The target is a putative bacterial sensory transduction regulator from Corynebacterium. Its site is a mostly helical surface, bordered by loops, that mixes acidic, amide and hydrophobic side chains.

Target sequence: MNLERLKKILEAEDTDHVTHGPDTLKLPAETASLFITIDHESKLLRFKSQWTWIGLKPKKKAKLRRRVHTLNYDGWLSGCFTDVTRPDEISVYTTYDWPIDIEFTDEQISDMLLYVFQCCLEIQQTLEKKFPNYIREQS

Starting minibinder, 66 residues: NPRRRLEMIMIKILKKVVEKIEKSGKPPTPEEKRIIKLYKKVLKDNYSLKDKRFALKFFKDYMILN

Co-folded model of the target and the binder:
Amino acid sequence: MNLERLKKILEAEDTDHVTHGPDTLKLPAETASLFITIDHESKLLRFKSQWTWIGLKPKKKAKLRRRVHTLNYDGWLSGCFTDVTRPDEISVYTTYDWPIDIEFTDEQISDMLLYVFQCCLEIQQTLEKKFPNYIREQS
Amino acid sequence: NPRRRLEMIMIKILKKVVEKIEKSGKPPTPEEKRIIKLYKKVLKDNYSLKDKRFALKFFKDYMILN
Repeated sequence: MNLERLKKILEAEDTDHVTHGPDTLKLPAETASLFITIDHESKLLRFKSQWTWIGLKPKKKAKLRRRVHTLNYDGWLSGCFTDVTRPDEISVYTTYDWPIDIEFTDEQISDMLLYVFQCCLEIQQTLEKKFPNYIREQS
Repeated sequence: NPRRRLEMIMIKILKKVVEKIEKSGKPPTPEEKRIIKLYKKVLKDNYSLKDKRFALKFFKDYMILN
């Protein structure tokens, strides 16, 4: 597994992507981007996504945290977490780690990409429906 | 349109699963029948969150892990 192989699979699937570091691709989306990292040391394909809300009142923040906890418990992906870096912001992260210590076919990798994308989009739509109007656009 | 993109990806997922089931040449199991029925529902934009969870879990188990 290397970045060039992953790029070719994404190109064959007609999926937009940009390089975001030596082993990381960014797949842009309207409100949240999916990041894909090849971790050679751990032999993992790591998927991450992030949304940020600005200006949520304390009660709404608490509701978002509880909703994210429920999504995490439902087991759509490896993890779904909140993070508060500033008083007026709250971020939601999703993670999925796929072991690549054995060889996979290009079709298996494509199916894994499709699965993770759909799970991220389902989480994204669920959260955006409940907490509209405060999501910071990703650039 | 984010909702339309979500629906198109789900259609693609279900199509891949249904095609693999049909290629097996065996009568479908009850869960496989449920997936085939769900594919028809998705094409008509008539499916629930519970249906989505079932489809994605089945896809992961059937296509990727199996």

All structures and outcomes here are computed, and no binding has been measured. The binder meets the target through its first and third helices. Each design modifies the baseline, the best sequence so far.

## Design 1

Binder Arg5 grazes target Pro28 and Ala29, while binder Lys52 forms a salt bridge with target Glu122. What follows from changing arginine 5 to glutamate and lysine 52 to serine?

Predicted affinity rises, and both substitutions are kept. Glu5 rests against target Ala29 and Leu121, and Ser52 hydrogen-bonds to Glu122. Shorter side chains may let the helices sit closer.

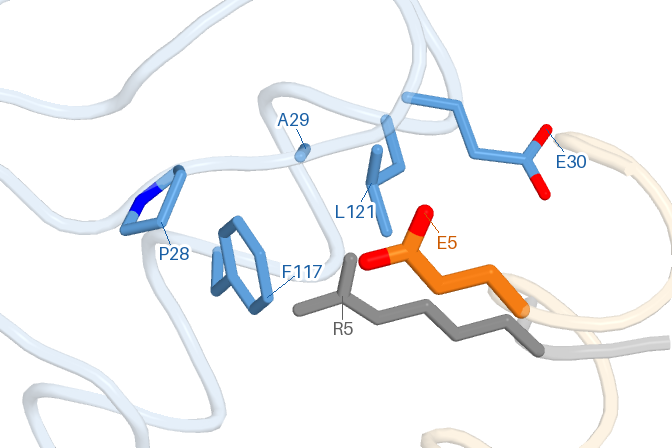
Arginine 5 to glutamate near target Ala29 and Leu121, with the old side chain gray, the new orange and target residues blue. These views use one predicted model apiece and draw its polar contacts as dashes; the text goes by what most predictions agree on, which may be fewer bonds.

## Design 2

Binder Asn1 makes a backbone hydrogen bond to target Glu30, and binder Leu6 lies against target Gln118, Leu121, Glu122 and Gln125. How do asparagine 1 to serine and leucine 6 to serine fare?

The pair is predicted to stabilize the complex and joins the baseline. Ser1 keeps the backbone bond, while Ser6 adds hydrogen bonds to Gln118 and Gln125, suggesting that a small hydroxyl suits these amides.

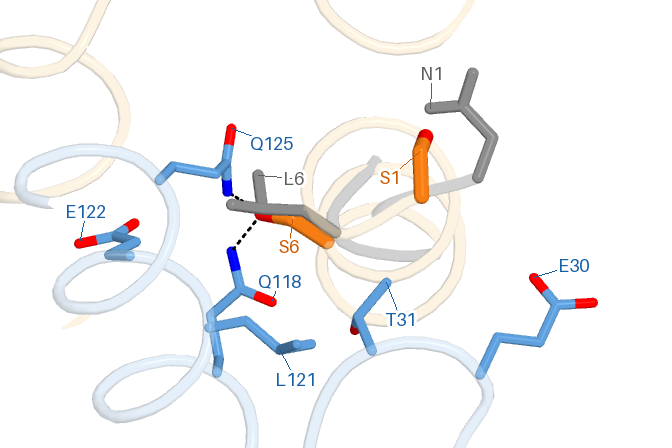
Leucine 6 to serine and asparagine 1 to serine, with target Glu30, Gln118 and Gln125.

## Design 3

Binder Ser52 bonds to target Glu122, and binder Phe59 contacts target Asp111, Leu114 and Tyr115. What about serine 52 to phenylalanine with phenylalanine 59 to tyrosine?

The predicted effect is strongly negative. Tyr59 hydrogen-bonds to Asp111, but Phe52 loses the Glu122 bond and only brushes target Gln118. That loss, or the cost of burying a hydroxyl, may be responsible.

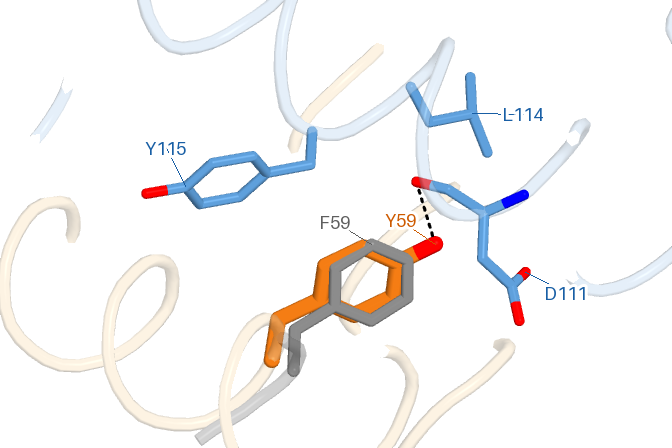
Phenylalanine 59 to tyrosine, with target Asp111, Leu114 and Tyr115.

## Design 4

Binder Leu56 touches target Tyr115 and Gln118, a helical turn from binder Phe59. What happens with leucine 56 to valine and phenylalanine 59 to arginine?

Predicted affinity falls sharply, and the binder cannot be placed reliably. Shortening one hydrophobic side chain and charging the other probably disrupts packing around Tyr115.

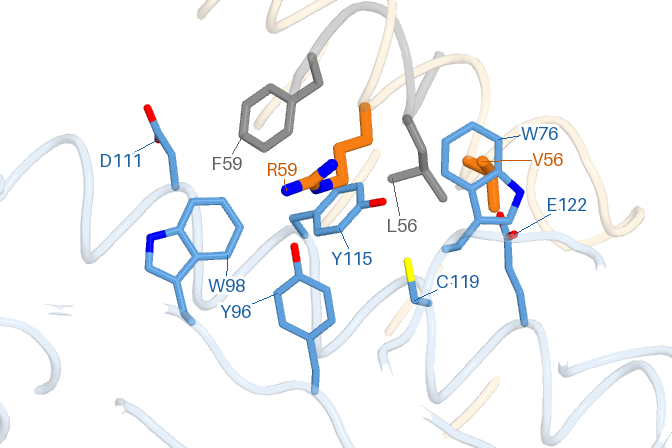
Leucine 56 to valine and phenylalanine 59 to arginine, overlaid on the earlier pose near target Tyr115.

## Design 5

Binder Ile13 and Lys16 both touch target Leu114, and the lysine pairs with target Asp111. What do isoleucine 13 to arginine and lysine 16 to arginine do?

They are expected to reduce affinity greatly, leaving the binding geometry uncertain. Position 16 stays positive, so the new charge at 13, beside a hydrophobic surface, seems the likelier cause.

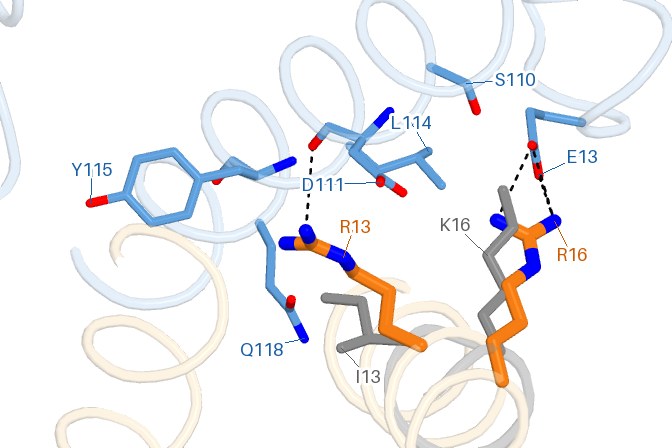
Isoleucine 13 and lysine 16 to arginine, with target Asp111, Leu114 and Gln118.

## Design 6

Binder Leu56 and Phe59 share target Tyr115 as a partner. How does the complex respond to leucine 56 to glutamine and phenylalanine 59 to methionine?

This pair is predicted to be highly deleterious, and no dependable arrangement emerges. A polar amide and a flexible chain presumably cover the tyrosine ring poorly.

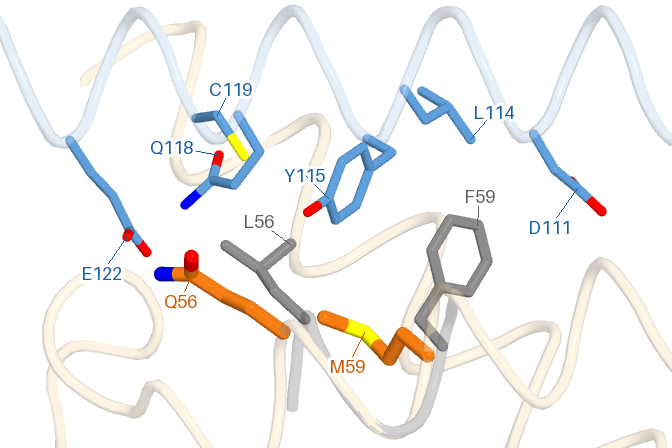
Leucine 56 to glutamine and phenylalanine 59 to methionine, overlaid on the earlier pose near target Tyr115.

## Design 7

Binder Ser1 has a backbone bond to target Glu30, while binder Lys57 has no stable partner. What comes of serine 1 to tyrosine and lysine 57 to arginine?

The change is predicted to be neutral, so the baseline stands. Neither new residue holds a target contact, but a salt bridge from binder Arg4 to target Glu128 may offset losses nearby.

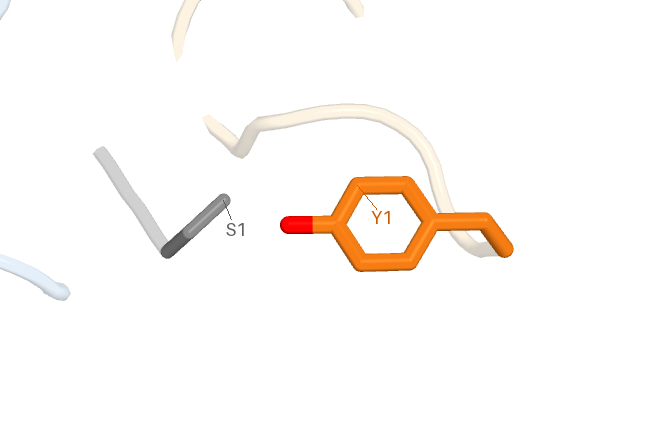
Serine 1 to tyrosine, with the old binder superimposed on the new pose.

## Design 8

Binder Ser6 bonds to target Gln118 and Gln125, and binder Lys60 leans on target Trp98 and Tyr115. What about serine 6 to proline with lysine 60 to methionine?

Predicted affinity hardly moves, and neither is kept. Pro6 loses the hydroxyl's bonds but retains the backbone bond to Gln118 and fits against Gln125, perhaps compensating. Met60 keeps lysine's partners, hinting that charge matters little there.

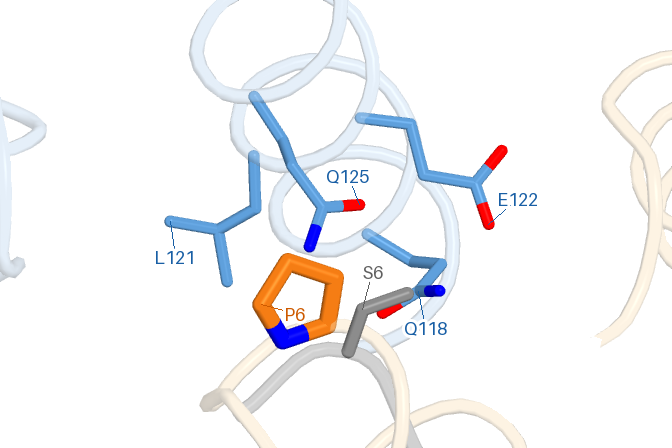
Serine 6 to proline, with target Gln118, Leu121 and Gln125.

## Design 9

Binder Pro2 sits against target Thr31, Gln124, Gln125 and Glu128, while binder Leu49 skims target Glu122 and Thr126. How do proline 2 to arginine and leucine 49 to isoleucine compare?

The predicted effect is negligible, leaving the baseline unchanged. Arg2 gains hydrogen bonds and a salt bridge to Glu128, and Ile49 touches Glu122. The cost of stripping water from charged groups may cancel the gain.

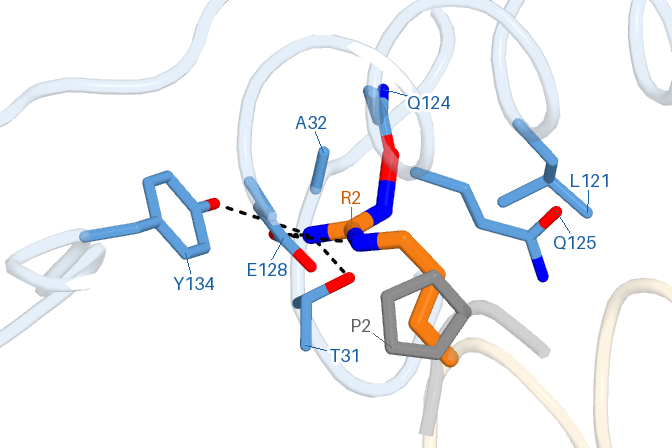
Proline 2 to arginine, with target Thr31, Gln124 and Glu128.

## Design 10

Binder Glu5 bonds to target Thr31, binder Lys57 is free, and binder Phe59 covers target Tyr115. What results from glutamate 5 to isoleucine, lysine 57 to asparagine and phenylalanine 59 to arginine?

Together they are predicted to destabilize the complex severely, with no trustworthy placement. Losing Phe59 is a plausible cause, given earlier designs, though it is not isolated.

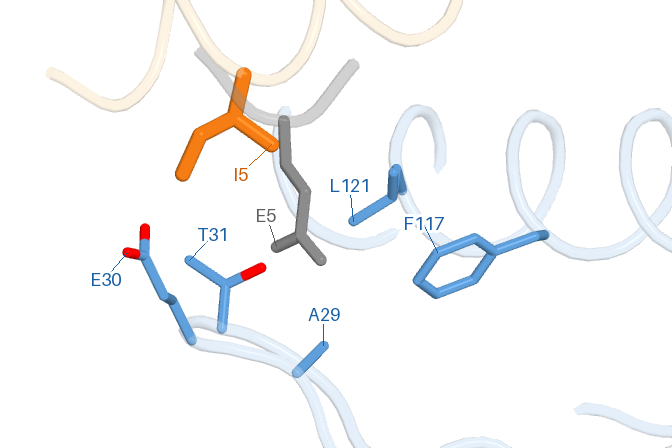
Glutamate 5 to isoleucine, overlaid on the earlier pose near target Thr31 and Leu121.

## Design 11

Binder Glu5 lies near the like charge of target Glu30, and binder Lys16 pairs with target Asp111. What follows from glutamate 5 to histidine and lysine 16 to tyrosine?

Predicted affinity falls steeply, and the new contacts are unresolved. Losing the salt bridge may outweigh any relief from repulsion.

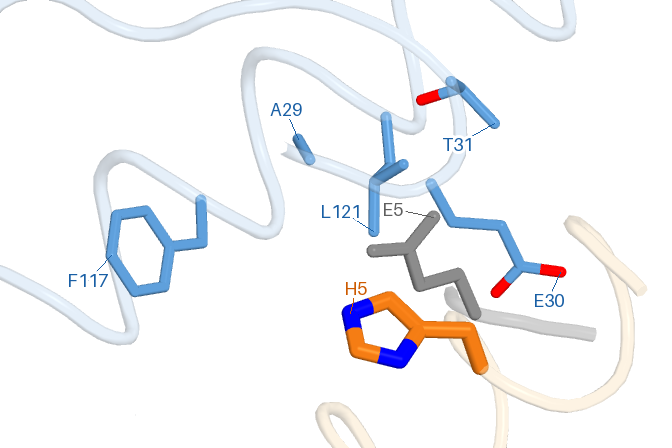
Glutamate 5 to histidine, with target Glu30, Thr31 and Leu121.

## Design 12

Binder Leu49 scarcely reaches target Glu122 and Thr126, while binder Arg53 pairs with target Asp74 and touches target Trp76. What do leucine 49 to glutamine and arginine 53 to methionine do?

They are expected to enhance affinity and are carried forward. Gln49 hydrogen-bonds to Thr126 and to both the side chain and backbone of Glu122, while Met53 lies against Trp76 and Glu122. These contacts apparently outweigh the lost salt bridge.

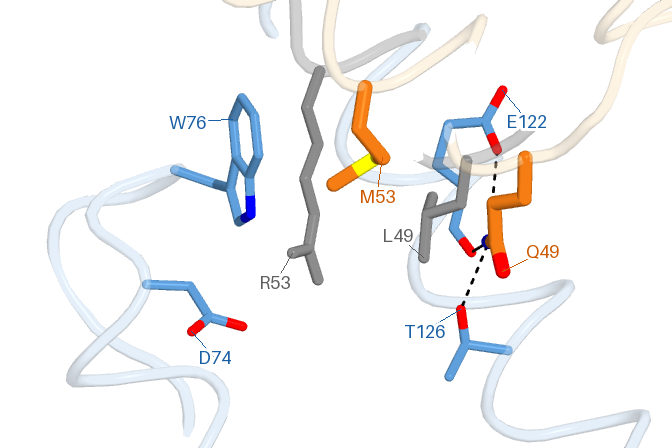
Leucine 49 to glutamine and arginine 53 to methionine, with target Trp76, Glu122 and Thr126.

## Design 13

Binder Gln49 now links target Glu122 and Thr126, and binder Lys60 touches target Tyr115. How do glutamine 49 to histidine and lysine 60 to isoleucine fare?

The predicted effect is negative. Ile60 still touches Tyr115, but His49 keeps only the bond to Glu122's side chain. Its rigid ring probably cannot match glutamine's reach.

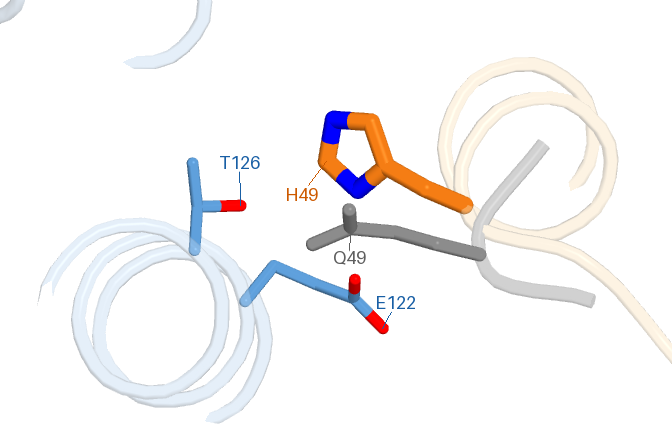
Glutamine 49 to histidine, with target Glu122 and Thr126.

## Design 14

Binder Leu56 nestles among target Tyr115, Gln118 and Cys119, and binder Phe59 meets target Asp111 and Tyr115. What about leucine 56 to phenylalanine with phenylalanine 59 to tyrosine?

A large drop in affinity is predicted. Phe56 reaches target Trp76 but leaves Cys119, and Tyr59 again hydrogen-bonds to Asp111. These contacts do not explain so large an effect.

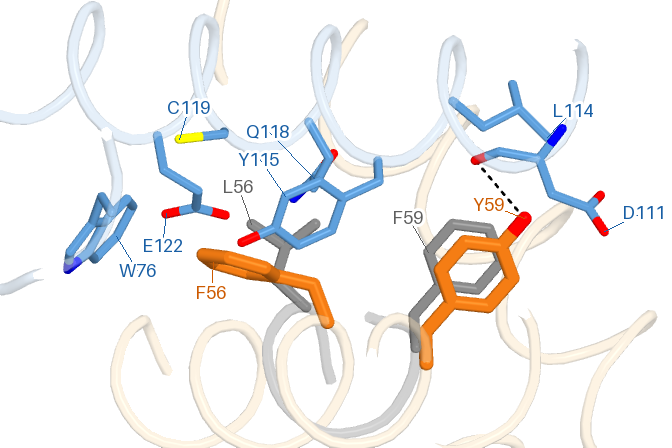
Leucine 56 to phenylalanine and phenylalanine 59 to tyrosine, with target Trp76, Asp111 and Tyr115.

## Design 15

Binder Pro2 now touches target Glu30, while binder Glu19 and Tyr62 lack lasting target contacts. What comes of proline 2 to leucine, glutamate 19 to lysine and tyrosine 62 to leucine?

The set is predicted to be beneficial and is retained. Leu2 makes a backbone bond to Glu30 and settles against target Gln124, Gln125 and Glu128. Lys19 and Leu62 remain unengaged, so Leu2 may contribute most, though indirect effects cannot be excluded.

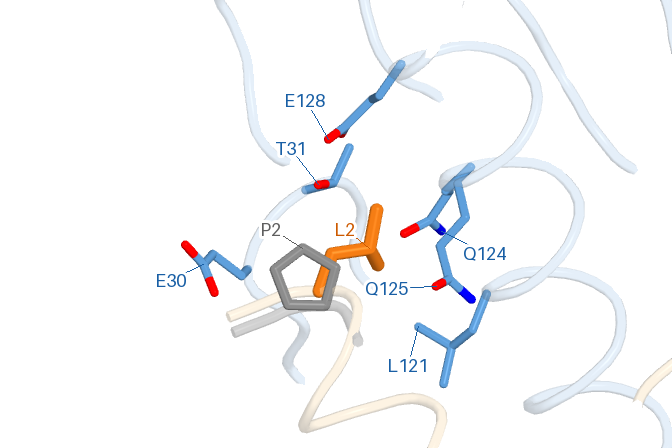
Proline 2 to leucine, with target Glu30, Gln124, Gln125 and Glu128.

## Design 16

Binder Met53 and Leu56 both touch target Trp76, with the leucine also against target Tyr115, Gln118 and Cys119. What happens with methionine 53 to asparagine and leucine 56 to aspartate?

The pair is predicted to destabilize the complex greatly, and the binder's position becomes uncertain. Burying a carboxylate among aromatic residues on an acidic surface is probably costly.

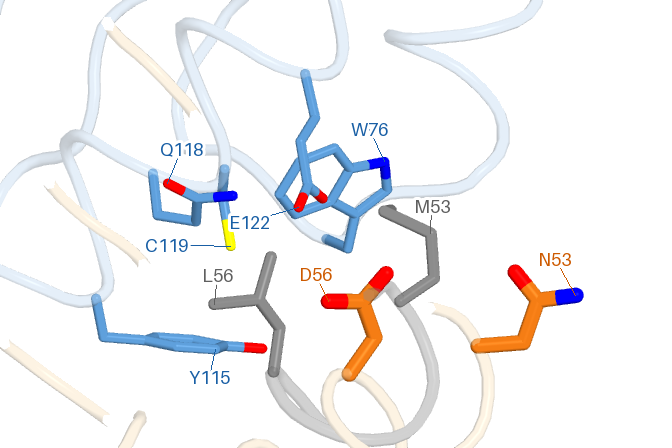
Methionine 53 to asparagine and leucine 56 to aspartate, with target Trp76, Tyr115 and Glu122.

## The interface as a whole

Design 15 is the best overall, with predicted affinity far above the start. It combines the substitutions of designs 1, 2, 12 and 15.

Final sequence: SLRRESEMIMIKILKKVVKKIEKSGKPPTPEEKRIIKLYKKVLKDNYSQKDSMFALKFFKDLMILN

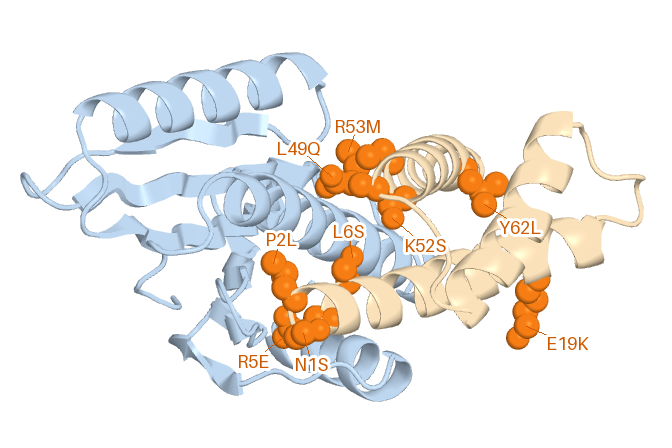
The final complex, with the target pale blue, the binder pale orange and changed side chains as orange spheres.

The predictions favor a hydrophobic center: binder Leu56 and Phe59 around target Tyr115, binder Met53 on target Trp76, and binder Ile13 on target Leu114. Around it they favor polar partners, with binder Ser6, Gln49 and Ser52 converging on target Glu122 and binder Lys16 pairing with target Asp111. Near the binder's N-terminus, they favor Leu2 and Glu5 beside the target's Glu30 loop.

Because substitutions always come in groups, individual roles remain inferences. Still, the predictions argue against replacing binder Leu56 or Phe59, even with similar residues, against disturbing binder Ile13 and Lys16, and against trading central packing for extra hydrogen bonds.